Mutations in an antibody Fv modelled against a HicB-like antitoxin

The starting antibody covered a patch of strands and loops, together with adjoining helices, on a HicB-like antitoxin domain-containing protein from Enterobacterales. All structures were modelled, and computation alone decided whether a mutation strengthened, weakened or preserved binding.

Target sequence: MLYPAFIEIDTDGTASGWFPDVDGCIFAGKDIDEACADAASAIRAHFEALVENELKIPAPKPMQEHIIANAAEYTGGQWAVINVDGNQVN

Starting Fv: VH: QVHLVQSGSELKKPGASVKVSCKASGYTFTDDYMKWVRQAPGQGLEWMGWINVGTGLPAYAQGFTGRFVFSLDTSVDTAFLEISSLKTEDTGIYYCATAGSSDVSSSSLDRFILDVWGRGTLVTVSS VL: QSVLTQPPSASGTPGQSVNISCSGSSSDTGIILVYWYQQLPGTAPKLLIYRNKKRPSGVPDRFSGSKSDTSASLAISGLRSEDEADYYCATLLGSKNKWLFGGGTKLTVL

The two are predicted to dock like this:
Amino acid sequence: MLYPAFIEIDTDGTASGWFPDVDGCIFAGKDIDEACADAASAIRAHFEALVENELKIPAPKPMQEHIIANAAEYTGGQWAVINVDGNQVN
Amino acid sequence: QVHLVQSGSELKKPGASVKVSCKASGYTFTDDYMKWVRQAPGQGLEWMGWINVGTGLPAYAQGFTGRFVFSLDTSVDTAFLEISSLKTEDTGIYYCATAGSSDVSSSSLDRFILDVWGRGTLVTVSS
Amino acid sequence: QSVLTQPPSASGTPGQSVNISCSGSSSDTGIILVYWYQQLPGTAPKLLIYRNKKRPSGVPDRFSGSKSDTSASLAISGLRSEDEADYYCATLLGSKNKWLFGGGTKLTVL
Repeated sequence: MLYPAFIEIDTDGTASGWFPDVDGCIFAGKDIDEACADAASAIRAHFEALVENELKIPAPKPMQEHIIANAAEYTGGQWAVINVDGNQVN
Repeated sequence: QVHLVQSGSELKKPGASVKVSCKASGYTFTDDYMKWVRQAPGQGLEWMGWINVGTGLPAYAQGFTGRFVFSLDTSVDTAFLEISSLKTEDTGIYYCATAGSSDVSSSSLDRFILDVWGRGTLVTVSS
Repeated sequence: QSVLTQPPSASGTPGQSVNISCSGSSSDTGIILVYWYQQLPGTAPKLLIYRNKKRPSGVPDRFSGSKSDTSASLAISGLRSEDEADYYCATLLGSKNKWLFGGGTKLTVL
């Protein structure tokens, strides 16, 4: 499944962000490429913890719904889409 | 105003149990994480872990996965740390902390910040 | 396992500037988002700097943070006697959603 991630980039190139659909899942990197790699790792680890604790994995919403719901939070950054389908053979 | 009130000092013998409380006020308790930090006498800060107050999902740092339990009573906006089979090495001050108000940025990155701290609960384990 | 290294002590006189360093253990991955805490004697820690260089409301601008690839620094300018405290760097390990604290630096104001 594809999850939108919002990424803020600082003046020194440091990138950090979160998944609007996945409460408490954050990531960071020295640049946007490293931040996206950390994002994929963070969301997979987060979902494993949810499953281990018998909690429901949240479904992704289109990024447009997030922008409409809270436009002020999603200014000055970039969107990425992270694939979290751990079942790669399906 | 965001505020964390911790329970009072505890004097225990090895093998006993203790339950430290952390009562929150001034923010929506279920929208945040409650973080726990230990400080042994004369030592630095030690990360213990957190609990997601909205889901009840705990995460424990390495070394805190056995005798240490985070729990909640959301009806009274209170988080708890329980330590079983106390050892003398468990002596220290136990802090709760939260992001609380939006004094820092409202970015979701800031939900994990240790911005508002309780005053700490001294737990002394002595024979 | 990642470790944040701080000097165990630092000192300065009133009006001077002091820097407190914070270094990652190794490799190019340890220090991305850095936080600084002040702990006055007998009190809980107080957040000074978040996300490398940002200050919470009420923290004066004589406290500033900076970061390079493998290290971070807290600078305190216009040093005052009330700045005598322990200072901790911390990093949030994004993919692990957990904190790593430095060992702390005891600042003495002479």

Numbering is sequential along each chain. Binder residues are marked heavy-chain or light-chain, and all others belong to the target. Each design was made from, and compared with, the best so far, called the incumbent.

1. As for heavy-chain L57P + light-chain L92N + light-chain S95P, the binder was predicted to bind worse. The original side chains had packed against N53 and L55 (from CDR-H2), I26 and A42 (both from CDR-L3), respectively. The variant could not be placed reliably, leaving its contacts unknown.

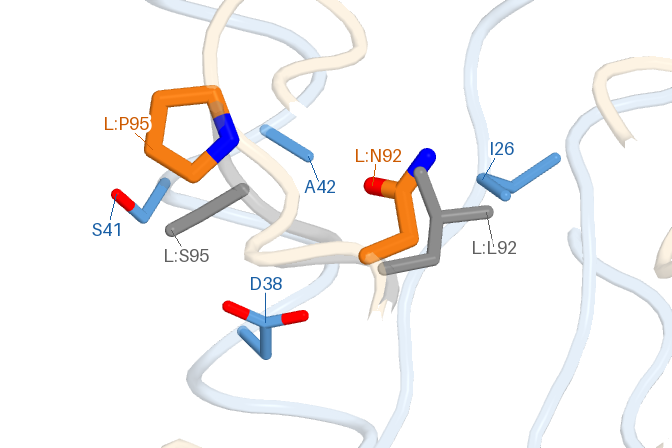
Light-chain S95P and L92N overlaid on the earlier pose near I26, D38, S41 and A42, with old side chains gray, new ones orange and target residues blue. Each close-up shows one of several predicted models, with close polar atoms joined by dashes; the text follows the consensus of the predictions, so the two can differ.

2. When heavy-chain L109M + light-chain L33D + light-chain K53I was assessed, the model fell far below the incumbent. Heavy-chain L109 had covered S16, G17, W18 and I26, light-chain L33 had lain against S16 and A28, and light-chain K53 had formed a salt bridge with D10. The pose was uncertain, but adding charge to a packed site and removing an ion pair were both plausible costs.

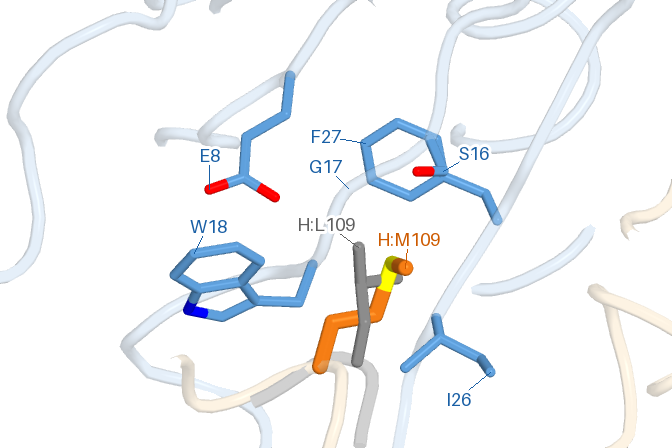
Heavy-chain L109M near S16, G17, W18 and I26.

3. There was reason to expect weaker binding from heavy-chain L109M + light-chain I32M + light-chain N97L. Light-chain I32 had rested on A28, G29 and K30, and light-chain N97 had made a hydrogen bond to the G24 backbone that a leucine side chain cannot form. Again, no dependable pose emerged.

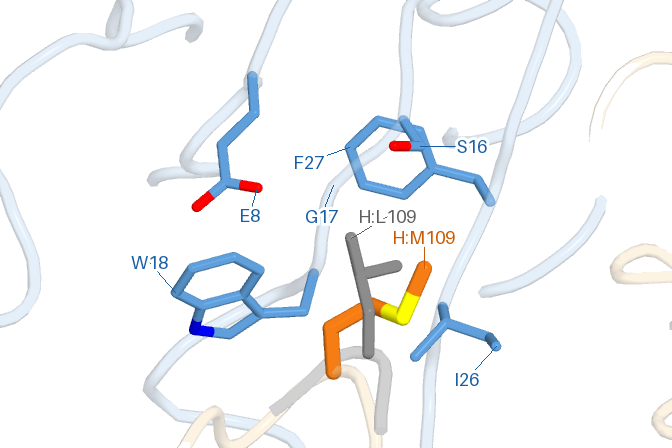
Heavy-chain L109M overlaid on the earlier pose beside S16, G17, W18 and I26.

4. With light-chain K53R, predicted binding improved, and this design became the incumbent. In CDR-L2, arginine kept lysine's salt bridge to D10 and hydrogen bond to T11. Since the partners were unchanged, the gain may have reflected better geometry from the broader guanidinium group.

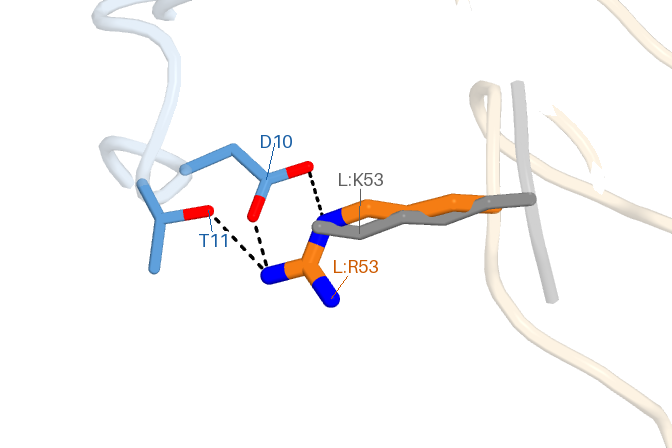
Light-chain K53R beside D10 and T11.

5. On assessment, heavy-chain Y33F + heavy-chain S108P + light-chain T29V far outperformed the incumbent in the model, and all three were carried forward. In CDR-H1, phenylalanine packed against D23 and G24, which tyrosine had only grazed in the incumbent. In CDR-H3, proline traded hydrogen bonds to E73 for packing, stayed against W18 and may have stiffened the loop. Light-chain position 29 remained off the interface, while heavy-chain L57 gained A49 and L50. No mutation could be credited individually.

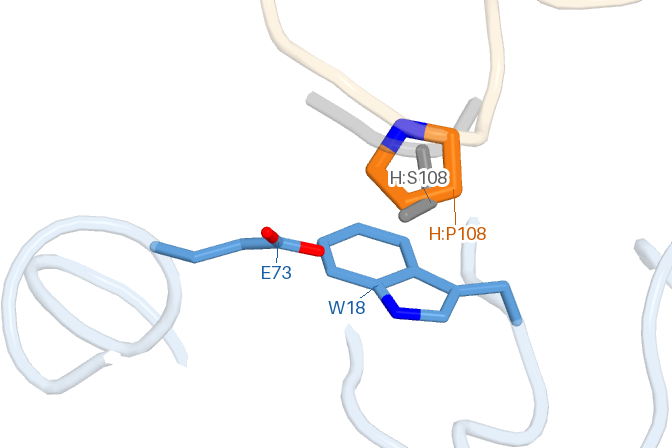
Heavy-chain S108P beside W18 and E73.

6. Much weaker binding was expected from heavy-chain L57P + heavy-chain F112Y + light-chain R53Y. Proline gave up packing on A49, L50 and N53 and scarcely reached L55. Light-chain Y53 exchanged D10 and T11 for D12, although light-chain K54 took up a salt bridge to D10. Heavy-chain Y112 stayed on G24 and I26 and added a hydrogen bond to the G24 backbone. The lost packing probably outweighed these additions.

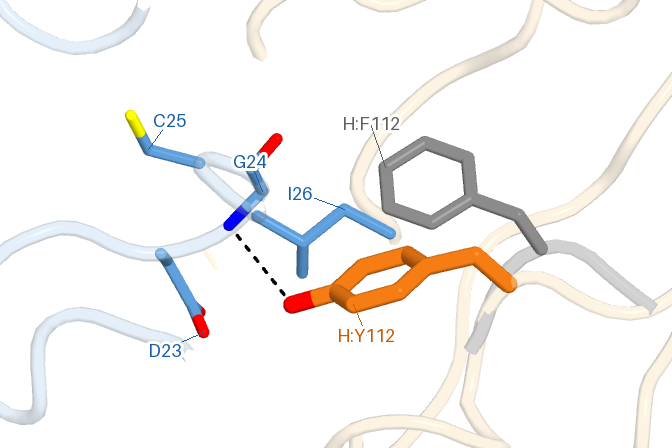
Heavy-chain F112Y near D23, G24 and I26.

7. As for heavy-chain L57Y + light-chain N52F + light-chain N97L, the modelled binder ended up far worse. Tyrosine kept N53 and L55 but lost A49 and L50. Light-chain F52 and L97, at formerly marginal positions, packed on D10 and I26, respectively. However, heavy-chain F33 and N52 both lost D23 and light-chain L33 lost S16, suggesting a shifted interface.

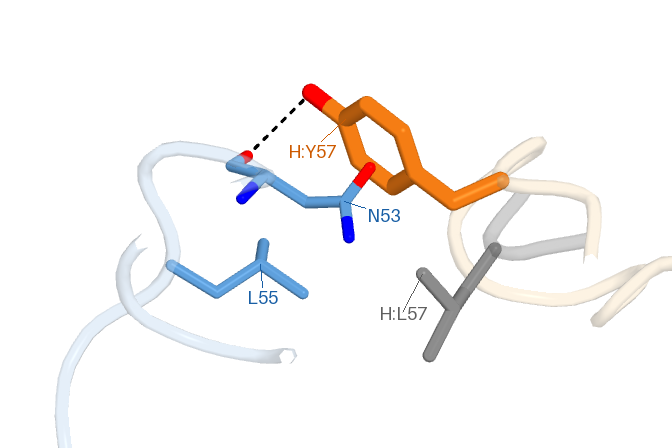
Heavy-chain L57Y near N53 and L55, with the old binder overlaid on the new pose.

8. Assessed alone, heavy-chain V104E was predicted to perform like the incumbent and was not kept. Neither side chain at this CDR-H3 position held a lasting contact with the target, which probably explained why the added charge was tolerated.

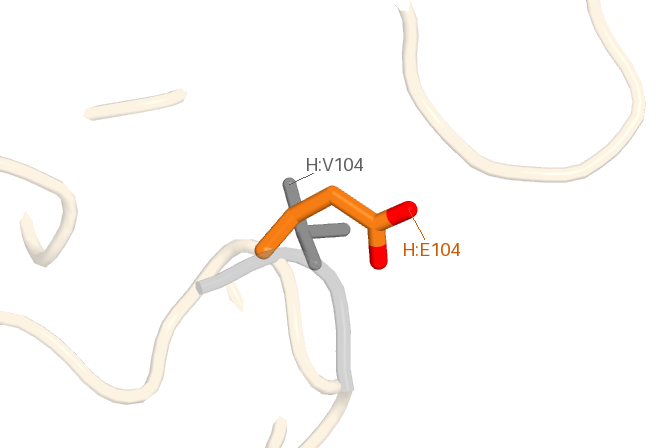
Heavy-chain V104E, with no target residue close enough to show.

9. There was reason to expect far weaker binding from heavy-chain P108I + light-chain R53E + light-chain S95V. Isoleucine preserved the packing on W18 and E73, but glutamate replaced the salt bridge to D10 with a close approach of like charges, a likely penalty. Valine lost the serine's backbone hydrogen bond to D38 and packing on S41. At E8, a salt bridge from light-chain R51 gave way to a hydrogen bond from heavy-chain S107.

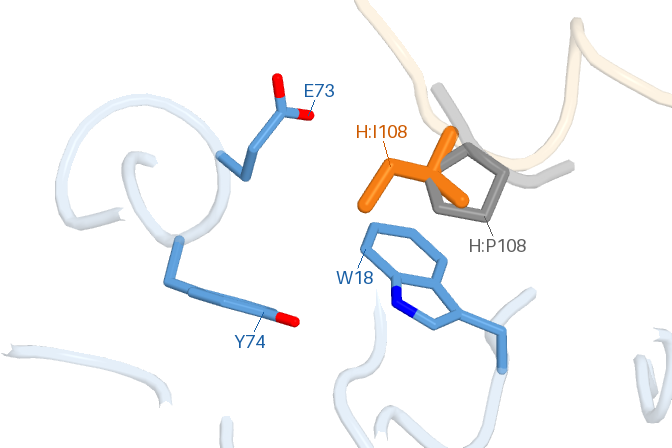
Heavy-chain P108I near W18, E73 and Y74.

10. With heavy-chain T55S, predicted binding stayed about the same, and the incumbent stood. Both threonine and serine only brushed L55, so the methyl group apparently mattered little. Light-chain R53 lost its hydrogen bond to T11 without evident cost.

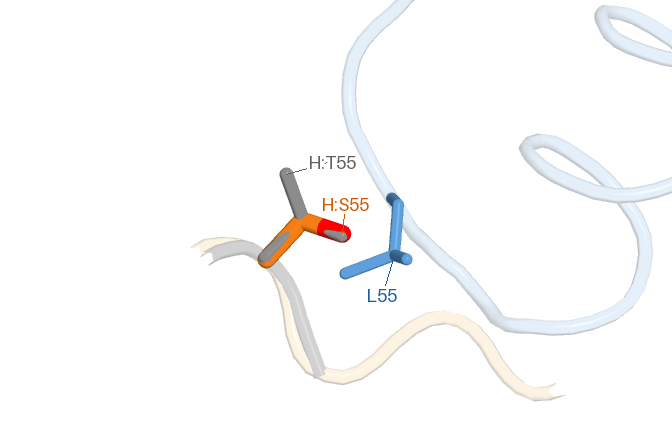
Heavy-chain T55S beside L55.

11. When assessed, heavy-chain F33N + heavy-chain R111H + light-chain S95T fell well short of the incumbent in predicted binding. Asparagine lost the ring's packing on D23 and G24. Histidine, shorter than arginine and mostly neutral, lost the salt bridge to D23, and heavy-chain N52 also released that residue. Threonine gave up D38 and S41 for a faint contact with A42, and heavy-chain L57 left A49 and L50. The near abandonment of D23 probably contributed.

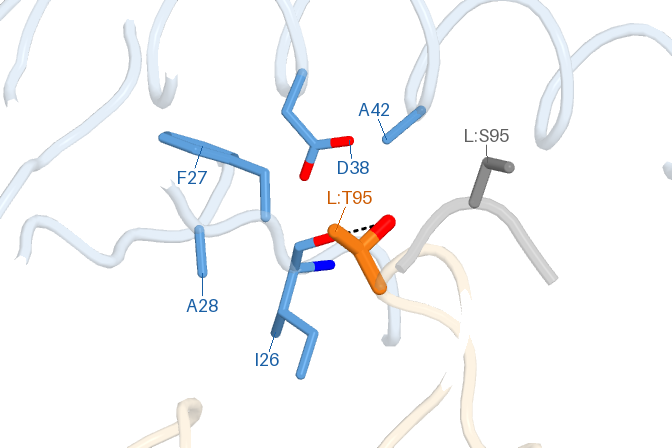
Light-chain S95T near D38 and A42, with the old binder overlaid on the new pose.

12. Binding was expected to be much weaker with heavy-chain F33Y + light-chain L92F + light-chain S95R. The restored tyrosine hydrogen-bonded to D23 instead of packing on D23 and G24. Light-chain F92 remained on I26, while arginine kept S41 but lost the bond to D38. Heavy-chain L57 again lost A49 and L50, and light-chain I32 lost K30, suggesting a looser fit.

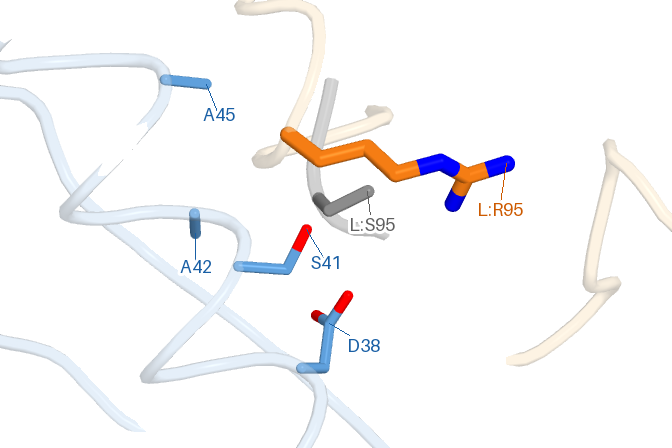
Light-chain S95R near D38, S41 and A42.

13. As for heavy-chain F33Y + heavy-chain T55F + heavy-chain P108H, predicted binding was far worse. Tyrosine gained hydrogen bonds to D23 and the G24 backbone, heavy-chain F55 packed on D23, and histidine kept its packing while adding a hydrogen bond to E73. These gains did not explain the result. Possible costs included burial of polar groups, loss of proline's rigidity and the withdrawal of heavy-chain L57 from A49.

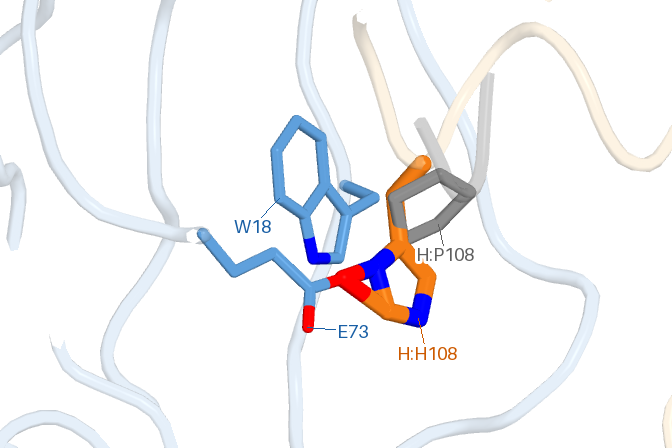
Heavy-chain P108H beside W18 and E73.

14. Assessed alone, heavy-chain L57V underperformed the incumbent in the model. The shorter valine retained N53 and L55 but no longer reached A49 and L50, and heavy-chain N52 lost its hydrogen bond to D23. This isolated mutation suggested that leucine fitted the helical patch better.

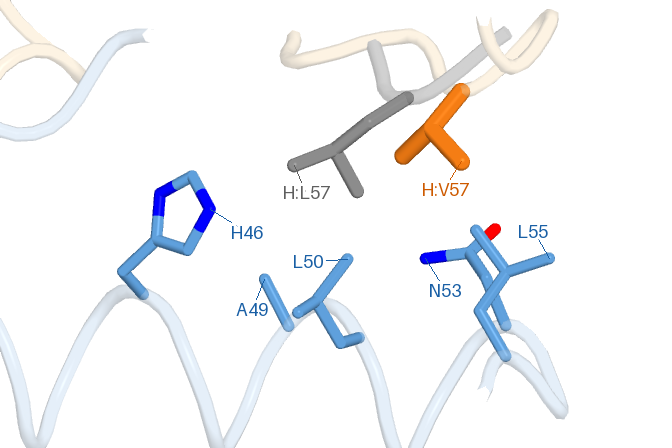
Heavy-chain L57V near H46, A49, L50, N53 and L55.

15. There was reason to expect stronger binding from heavy-chain S106Y + heavy-chain D115G + light-chain L92V, which became the incumbent. Neither heavy-chain position held a stable target contact before or after, and valine packed on I26 as leucine had. Elsewhere, heavy-chain L57 gained H46, light-chain I32 exchanged K30 for T14, and light-chain N52 hydrogen-bonded to D10, while heavy-chain N52 lost D23 and light-chain L33 lost A28. The benefit may have been indirect and could not be assigned to one mutation.

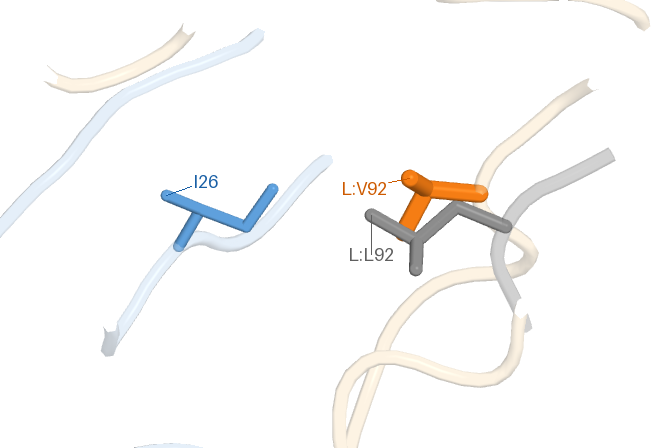
Light-chain L92V beside I26.

16. With heavy-chain L57F + heavy-chain S107M + light-chain W99Y, the binder was predicted to bind far worse. Phenylalanine kept all of leucine's partners, and methionine packed on N70, E73 and Y74, whereas serine had only skimmed W18 and E73. Light-chain position 99 stayed off the interface. The contacts left the decline unexplained.

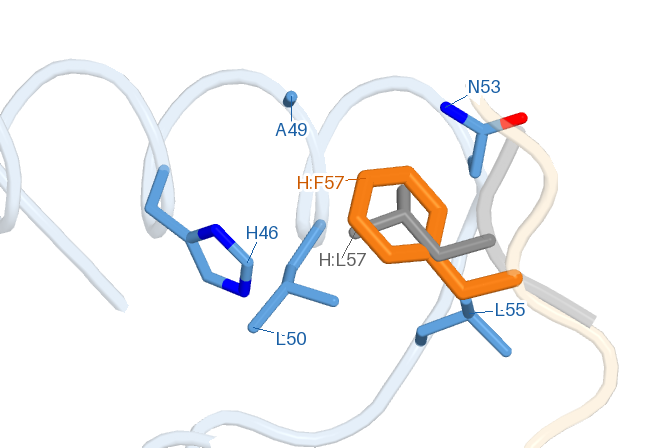
Heavy-chain L57F near H46, A49, L50, N53 and L55.

17. On assessment, heavy-chain A99G roughly matched the incumbent in predicted binding and was not adopted. Neither residue engaged the target persistently, consistent with a dispensable methyl group at the base of CDR-H3.

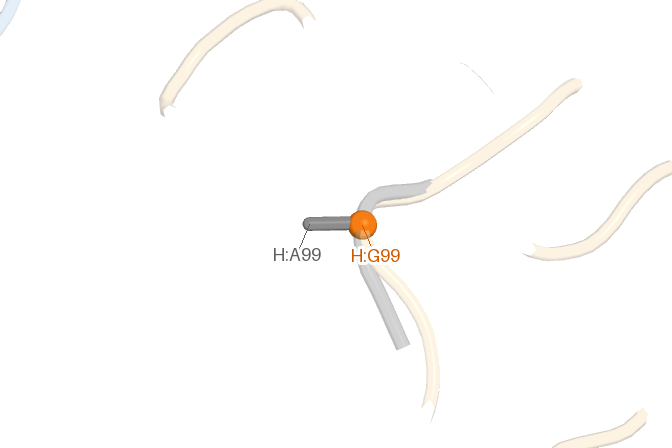
Heavy-chain A99G, with no target residue near enough to show.

Design 15 was the best overall, with a confidently modelled interface and far better predicted binding than the start. It carried heavy-chain Y33F + S106Y + S108P + D115G and light-chain T29V + K53R + L92V.

Final Fv: VH: QVHLVQSGSELKKPGASVKVSCKASGYTFTDDFMKWVRQAPGQGLEWMGWINVGTGLPAYAQGFTGRFVFSLDTSVDTAFLEISSLKTEDTGIYYCATAGSSDVSYSPLDRFILGVWGRGTLVTVSS VL: QSVLTQPPSASGTPGQSVNISCSGSSSDVGIILVYWYQQLPGTAPKLLIYRNRKRPSGVPDRFSGSKSDTSASLAISGLRSEDEADYYCATVLGSKNKWLFGGGTKLTVL

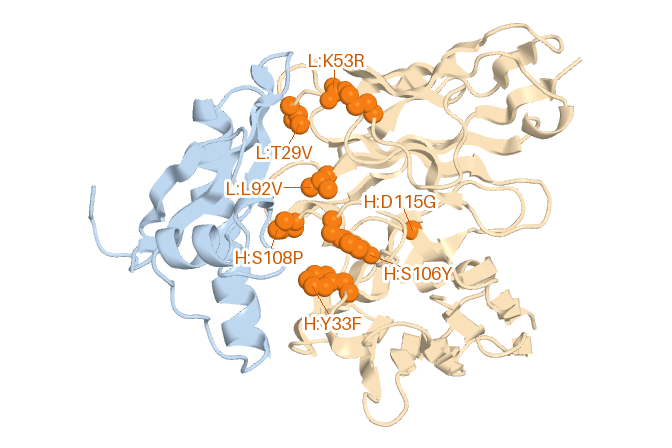
The final complex, with the target pale blue, the binder pale orange and side chains that differ from the start shown as orange spheres.

The predictions favored nonpolar packing supported by positive charges facing the target's aspartates. Heavy-chain L57 covered H46, A49, L50, N53 and L55, and heavy-chain F33 lay against D23 and G24. Heavy-chain P108, L109 and F112, with light-chain V92, covered the surface around W18 and I26, while light-chain I32 and L33 extended the packing to T14, S16, A28 and G29. Heavy-chain R111 paired with D23, light-chain R53 with D10, and the framework residue light-chain K67 with D10 and D12. The small, polar light-chain S95 sat against D38, S41 and A42.

Single mutations supported leucine over valine at heavy-chain 57 and arginine over lysine at light-chain 53. With less certainty, because they came from combined mutations, the predictions also favored avoiding aromatics or proline at heavy-chain 57, polar side chains at heavy-chain 33, replacement of heavy-chain P108 or light-chain S95, and loss or reversal of the charges facing D10 and D23. Additional hydrogen bonds or bulk did not reliably improve predicted binding.